The target was a GIY-YIG nuclease family protein from the Bacteroidota/Chlorobiota group.

Target sequence: MNSGTYQLYIHVKKDLKIKVGSLGVCFFPKGLYNYTGSAMKNLEQRIARHKSKVKKIHWHIDYLLTSKSTEIIKVRKYPSTERKECYYNQKMTRKKGAFIPVKGFGSSDCRECESHLVGIR

Starting minibinder sequence: MLSLKEIAVKYFKKFLKIAKRRKKAGKLTDSEQFILEIVQLFMLLIKEGESTEEELREMIKVVVAKYKKQKNKEIKELGKEMEKDLKKNQ

Predicted complex (target, then binder):
Amino acid sequence: MNSGTYQLYIHVKKDLKIKVGSLGVCFFPKGLYNYTGSAMKNLEQRIARHKSKVKKIHWHIDYLLTSKSTEIIKVRKYPSTERKECYYNQKMTRKKGAFIPVKGFGSSDCRECESHLVGIR
Amino acid sequence: MLSLKEIAVKYFKKFLKIAKRRKKAGKLTDSEQFILEIVQLFMLLIKEGESTEEELREMIKVVVAKYKKQKNKEIKELGKEMEKDLKKNQ
């Protein structure tokens, strides 16, 4: 099955200040983050694209991942024919020490989540 | 023969001991601190019990690469030993 929800665990190696599309200048303290997304087609290709530093910017996450100061350290996949990214993201936001660095990050299609990028402490 | 889970836990625990000692001595580098955070996260994920064999192999490979790049000889050797055990598991 090449569809489902995925989570990227991202290491931000230093404090970053980046303009993220219409969200404006955003601040990302150094540390560990989880990003939740879904791909209903070509899941493996989507994940491979996230790992590339050279690509056209399409999503909020692209602004962060193309920085040389970030690294994906783990990918978790949840194969499914249904979109479950809000469910998995909410599990991350409820963990002790979770924080939201940027409101509205990657969540434009999800009315239940403040952000799909969650800081891990 | 050690399982992937056993390999991960063995070498993550050994690193945690080294990092604790170095932190108490005021010698923990920024690079070592980042590895500590990654290892603590990976230990938590393994404890949750949902890691696949593919995920365990990737965690081990990430950590082996990071240990082997350290200037501290004890940590570098830990990476080499961990890599050897990973190869035996194939």

All structures and binding effects reported here were predicted by computation, and none were measured.

The first candidate carried Y67F, in the binder's third helix, where Tyr67 had no lasting contact with the target. The change left the predicted interaction about level with that of the incumbent, the best design so far and here the starting sequence. Phe67 also stayed clear of the target, so the missing hydroxyl probably mattered little, and the change was dropped.

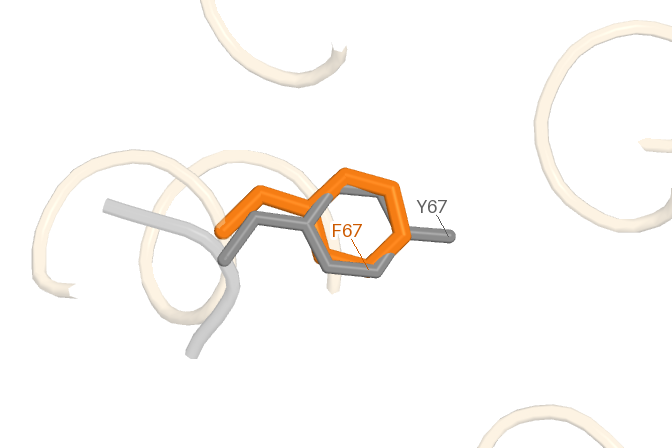
Y67F is shown with the old side chain in gray and the new in orange; target residues, blue in these close-ups, are too distant to appear. Dashes in these pictures mark polar contacts in a single prediction; the text counts only contacts that most of the models share.

F34Y/F42Y added hydroxyls to two rings in the second helix. Phe34 had rested against target His11 and Lys13, and Phe42 against target Ile73 and Lys74. Carrying both changes, the binder was predicted to attach less firmly, and neither was kept. Tyr34 added a hydrogen bond to target Glu71, while Tyr42 bonded to the Ile73 backbone but left Lys74. The new bonds may not have repaid the cost of taking the hydroxyls out of water.

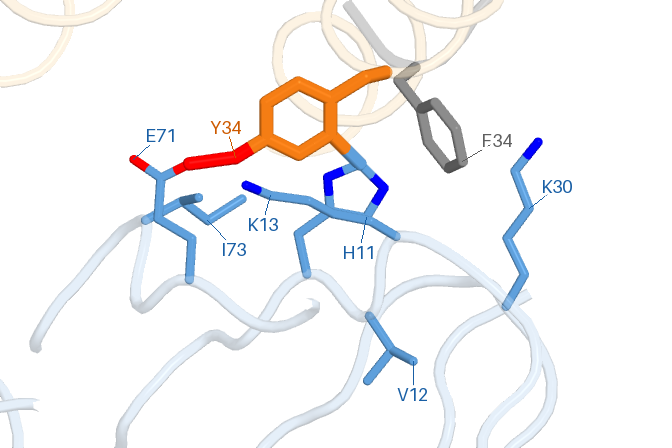
F34Y is shown with target His11, Val12, Lys13, Lys30, Glu71 and Ile73.

F34N replaced the ring lying against target His11 and Lys13 with a small amide. This candidate was predicted to be a far stronger binder and became the incumbent. Asn34 touched only His11, and binder Glu37 formed a salt bridge with target Lys30. This polar, lysine-flanked patch appeared to suit a compact polar side chain better than an aromatic one.

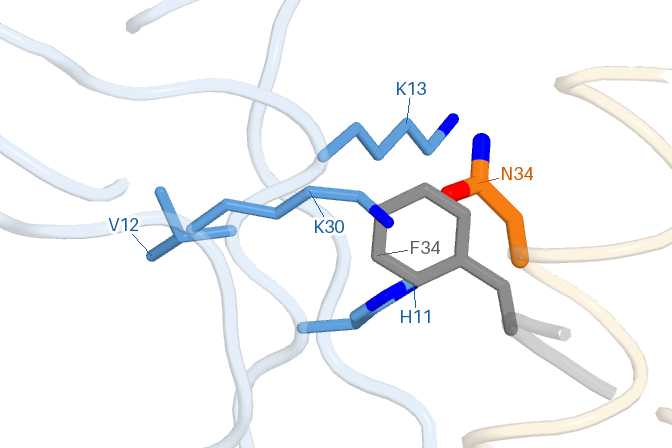
F34N is shown with target His11, Val12, Lys13 and Lys30.

N34Y put a phenol in place of the amide that touched target His11. Relative to the incumbent, predicted affinity was sharply lowered, and Asn34 stayed. Tyr34 reached target His11 and Lys13, as phenylalanine had, and the bridge from binder Glu37 to target Lys30 disappeared. A bulky ring again seemed poorly matched to the site, although it touched more of the target.

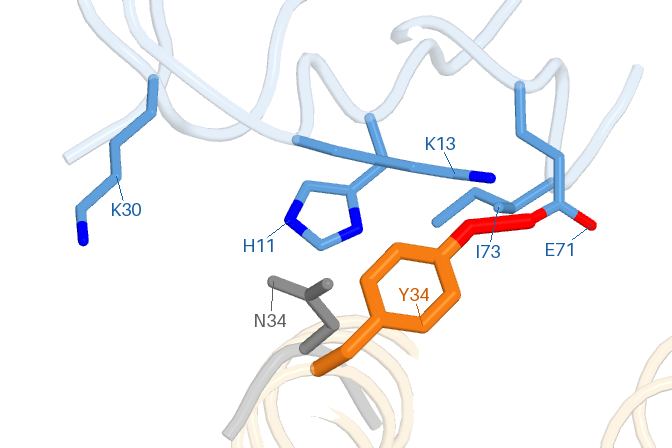
N34Y is shown with target His11, Lys13, Lys30, Glu71 and Ile73.

N34T exchanged the same amide beside target His11 for a branched alcohol. The change weakened the modelled interaction and was discarded. Thr34 still met His11, but binder Glu37 lost its bonds to target His11 and Lys30, and binder Ile38 lost contact with His11. Being small and polar was apparently not enough, and threonine's branched shape may have unsettled its neighbors.

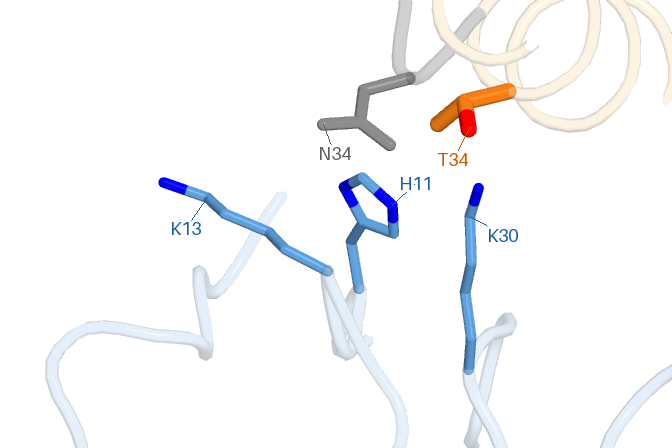
N34T is shown with target His11, Lys13 and Lys30.

E48P/K66M altered Glu48 in the second helix, which formed a salt bridge with target Lys95, and Lys66 in the third, which formed one with target Glu71. With this pair, the binder was expected to attach much less firmly, and the incumbent stood. Neither new residue engaged the target. Binder Glu37 also lost its bonds, although binder Asn34 and Glu50 gained hydrogen bonds. Lost charge pairing or helix distortion by proline could have been responsible, but the changes were not separated.

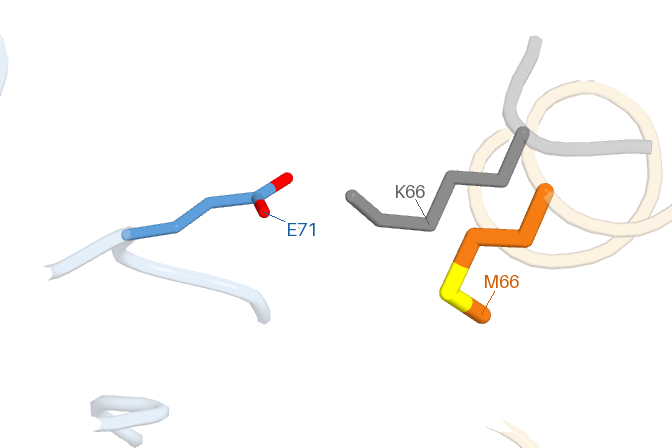
K66M is shown with target Glu71.

E55F replaced a third-helix glutamate that formed salt bridges with target Lys74 and Arg76. The candidate was computed to be a far weaker binder than the incumbent and was rejected. No reliable bound arrangement emerged, so the contacts of Phe55 could not be read. Exchanging an acid for a large nonpolar ring beside two positive side chains was a plausible cause.

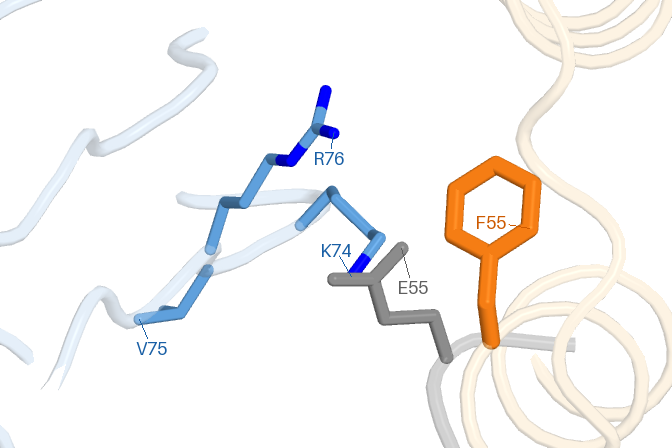
E55F is shown with target Lys74, Val75 and Arg76.

A65K lengthened a third-helix residue that made no persistent target contact. Predicted affinity was neither raised nor lowered appreciably, and the change was not retained. Lys65 found no partner, probably because it lay outside the interface. A hydrogen bond appeared between binder Asn34 and target Lys30 without evident benefit.

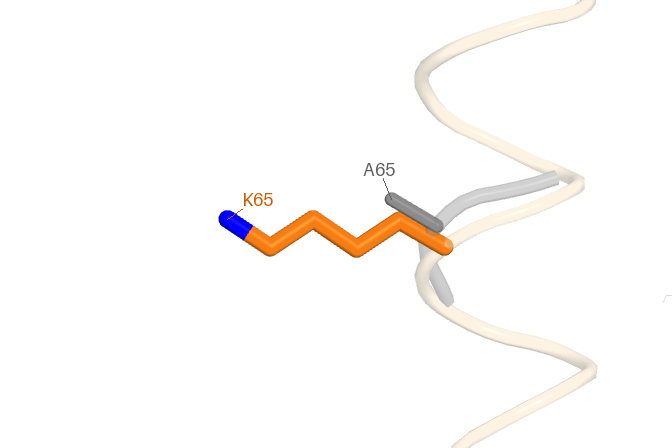
A65K is shown with no target residue near enough to be drawn.

S51D changed the loop between the second and third helices, where Ser51 only grazed target Arg76. It strengthened the predicted interaction and joined F34N in the incumbent. Asp51 formed salt bridges with target Lys74 and Arg76, taking over from binder Glu55. Binder Leu45 settled against Arg76 and hydrogen-bonded to it through its backbone, while Asn34 replaced Glu37 as the binder's partner for target Lys30. The loop seemed to offer a favorable spot for a carboxylate facing the basic pair.

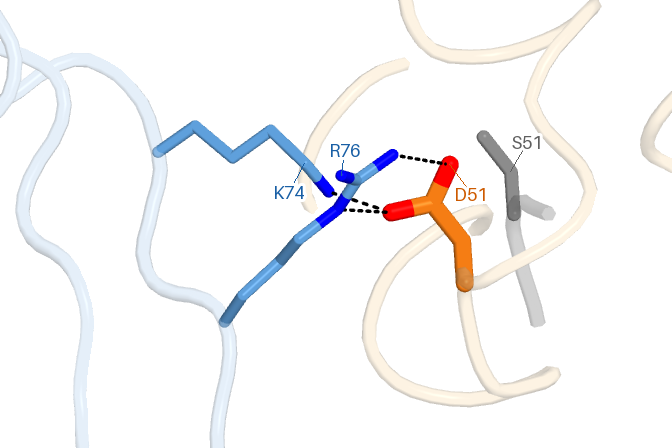
S51D is shown with target Lys74 and Arg76.

E37M/K66N replaced Glu37 in the second helix, by then only brushing target His11, Lys30 and Leu32, and Lys66, the partner of target Glu71. So changed, the binder was predicted to attach with about equal firmness, and the pair was set aside. Met37 lay against target Gly31 and Leu32, Asn66 made no lasting contact, and binder Ile38 left target His11. Either both changes mattered little, or new nonpolar contact offset the lost salt bridge.

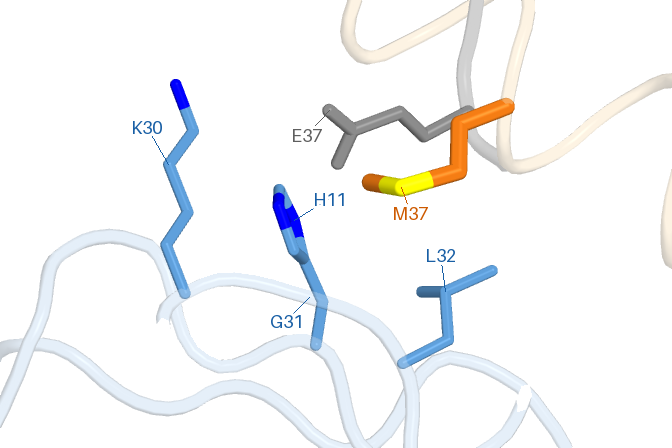
E37M is shown with target His11, Lys30, Gly31 and Leu32.

D51F/E54K removed two acids: Asp51, paired with target Lys74 and Arg76, and Glu54 in the third helix, which lightly touched target Lys77. The result was predicted to be a much weaker binder, and both acids stayed. Phe51 leaned on Lys74 and Arg76 without balancing their charge, and Lys54 brought a positive charge close to Lys77. Binder Leu45 and Glu48 also lost their hold on Arg76. Both changes probably worked against this basic surface, in unknown proportions.

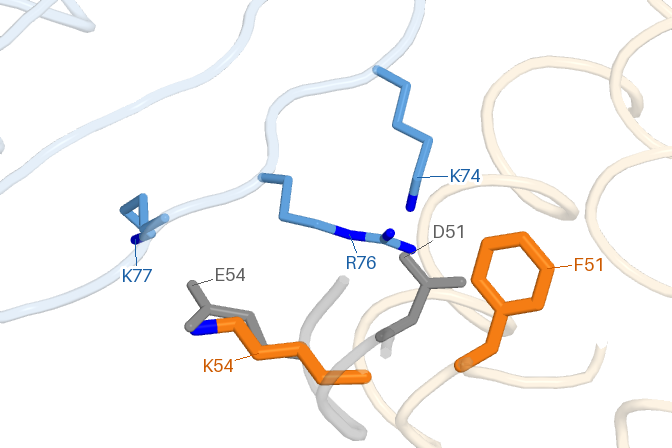
D51F/E54K is shown with target Lys74, Arg76 and Lys77.

F42I/E55W altered Phe42, which covered target Ile73 and Lys74, and Glu55, which now lay along target Arg76 and hydrogen-bonded to the backbone of target Lys77. Against the incumbent, computed affinity fell steeply, and neither change was kept. Ile42 lost touch with the target, while Trp55 met Lys74 and bonded to the Ile73 backbone. Binder Leu41 moved from target Ile120 to Ile73, and binder Leu45 left Arg76. Shrinking one side chain and enlarging the other appeared to have shifted the binder into a poorer fit.

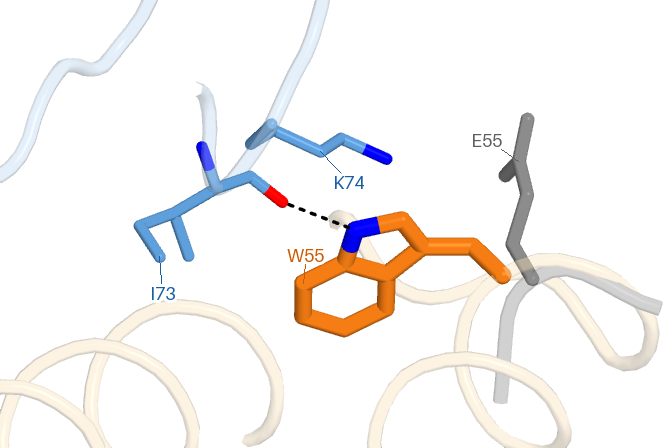
E55W is shown with target Ile73 and Lys74, with the old binder superimposed on the new pose.

L41V shortened a second-helix leucine that sat against target Leu32 and Ile120. The change left the modelled interaction essentially as it was and was not adopted. Val41 kept both partners, suggesting that a smaller nonpolar group sufficed. Elsewhere, binder Glu37 regained target Lys30, while binder Leu45 and Glu50 released target Arg76 and Tyr78, respectively.

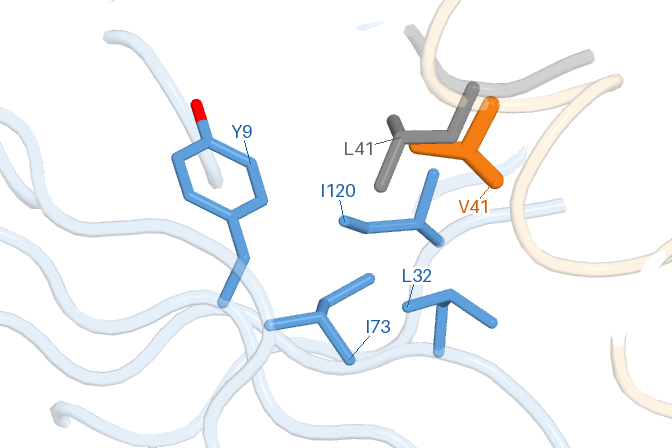
L41V is shown with target Tyr9, Leu32, Ile73 and Ile120.

L41W placed a large ring at the same position beside target Leu32 and Ile120. Carrying it, the binder was expected to attach about as firmly as before, and Leu41 remained. Trp41 touched target Tyr9, Leu32 and Ile73. Binder Glu37 and Glu55 regained salt bridges, while binder Asn34 and Leu45 lost hydrogen bonds. The hydrophobic patch seemed to accept side chains of very different sizes without rewarding bulk.

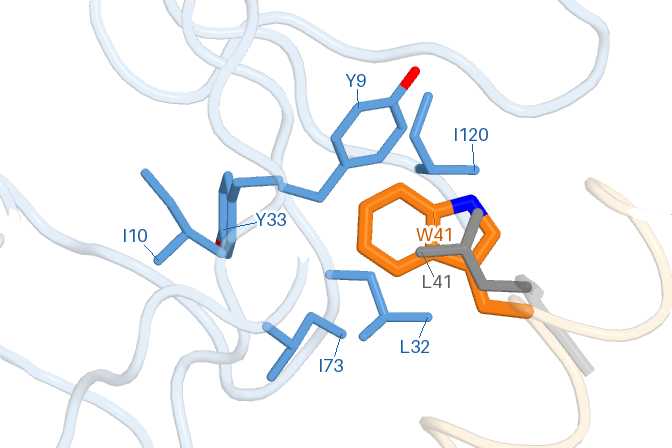
L41W is shown with target Tyr9, Ile10, Leu32, Tyr33, Ile73 and Ile120.

N34D/E37M changed Asn34, which touched target His11 and hydrogen-bonded to target Lys30, and Glu37, which only skimmed that area. This candidate was predicted to be a stronger binder and became the incumbent, retaining Asp51. Asp34 kept the His11 contact and formed a salt bridge with Lys30, while Met37 rested on target Gly31 and Leu32. The pair probably moved the negative charge to a better position and added nonpolar contact. Neither change was tried alone, so the credit belonged to both together.

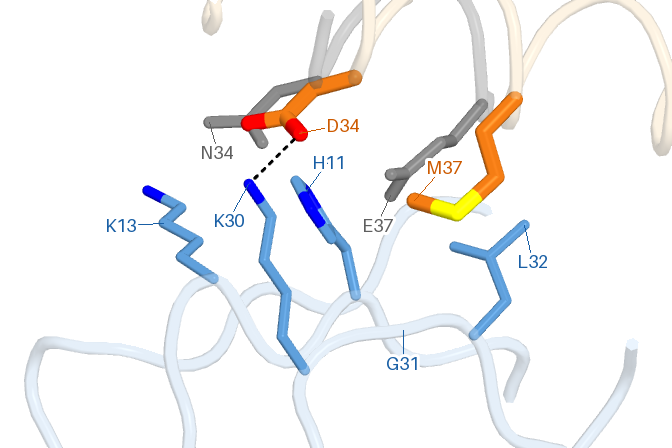
N34D/E37M is shown with target His11, Lys13, Lys30, Gly31 and Leu32.

D51S/E55D removed the loop acid paired with target Lys74 and Arg76 and shortened Glu55, which contacted target Arg76 and the Lys77 backbone. Relative to the incumbent, predicted affinity was lowered, and the pair was rejected. Ser51 scarcely reached Arg76, while Asp55 and binder Glu58 both formed salt bridges with Lys74. Binder Leu45 left Lys74, and binder Glu50 lost its bond to target Tyr78. The new bridges apparently could not replace those of Asp51, although the shortening may also have contributed.

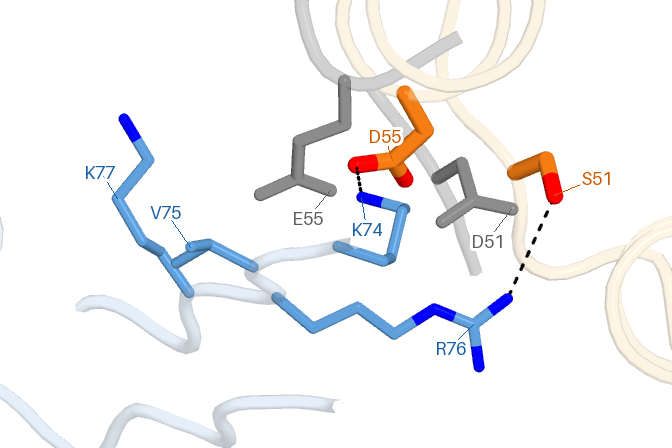
D51S/E55D is shown with target Lys74, Val75, Arg76 and Lys77.

L45M/D51S removed the same loop acid from target Lys74 and Arg76 and replaced Leu45, a second-helix residue touching both of them and target Tyr9. The pair weakened the computed interaction and was not carried forward. Met45 kept Tyr9 and Lys74 but lost Arg76, which Ser51 hardly touched. Binder Glu55 resumed its bridges to the basic pair, while binder Glu48 lost its bridge to Arg76. The loss of Asp51 could have explained the result, leaving the effect of methionine uncertain.

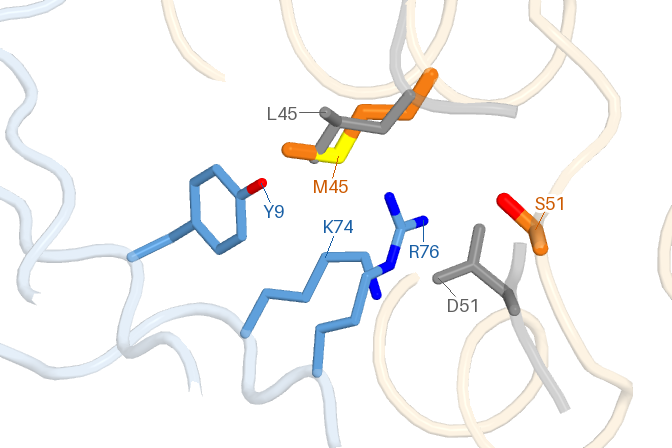
L45M/D51S is shown with target Tyr9, Lys74 and Arg76.

E55F was then applied with Asp51 present, at a point when Glu55 lay along target Arg76 and bonded to the target Lys77 backbone. With this change, the binder was predicted to attach far less firmly, and Glu55 was retained. Phe55 touched only target Lys74. Binder Glu58 also engaged Lys74, but binder Leu45 lost Arg76 and binder Met37 lost target Gly31. Even with Asp51 supplying the salt bridges, position 55 seemed to need a polar side chain rather than a ring.

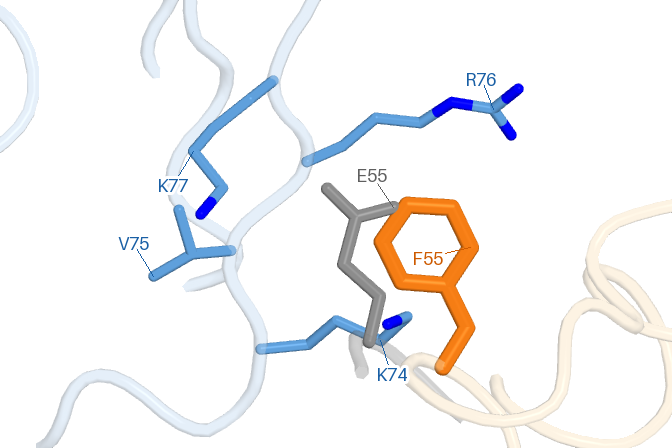
E55F is shown with target Lys74, Val75, Arg76 and Lys77.

The best design overall carried F34D/E37M/S51D. It was predicted to bind far better than the starting design, with a confidently modelled interface.

Final sequence: MLSLKEIAVKYFKKFLKIAKRRKKAGKLTDSEQDILMIVQLFMLLIKEGEDTEEELREMIKVVVAKYKKQKNKEIKELGKEMEKDLKKNQ

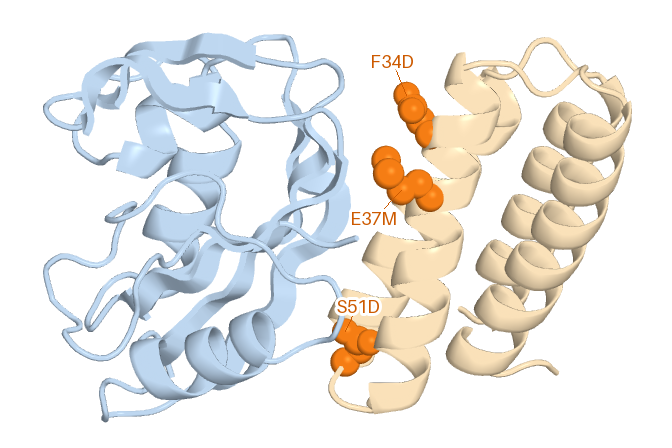
The final complex is shown with the target in pale blue, the binder in pale orange and the side chains that differ from the start as orange spheres.

The predictions favored a nonpolar second-helix face with acids at either end. Binder Met37, Ile38, Leu41, Phe42 and Leu45 covered the target's strands around Tyr9, Leu32, Ile73 and Lys74, assisted by Met59 in the third helix. Position 41 tolerated nonpolar side chains from valine to tryptophan, whereas positions 42 and 45 were changed only in pairs, neither time for the better. Position 34, beside target His11 and Lys30, favored asparagine, or aspartate together with Met37, over threonine or an aromatic ring.

At the other end, the predictions favored aspartate at binder position 51 facing target Lys74 and Arg76, with glutamate kept at 55. Binder Glu48, Glu50 and Glu54 extended this acidic cluster toward target Lys95, Lys91 and Lys77. The bridge from binder Lys66 to target Glu71 appeared replaceable, and positions 65 and 67 offered no predicted gain. The changes to avoid were aromatic rings at 34 and 55 and, more generally, the removal or reversal of negative charge opposite the target's basic patch.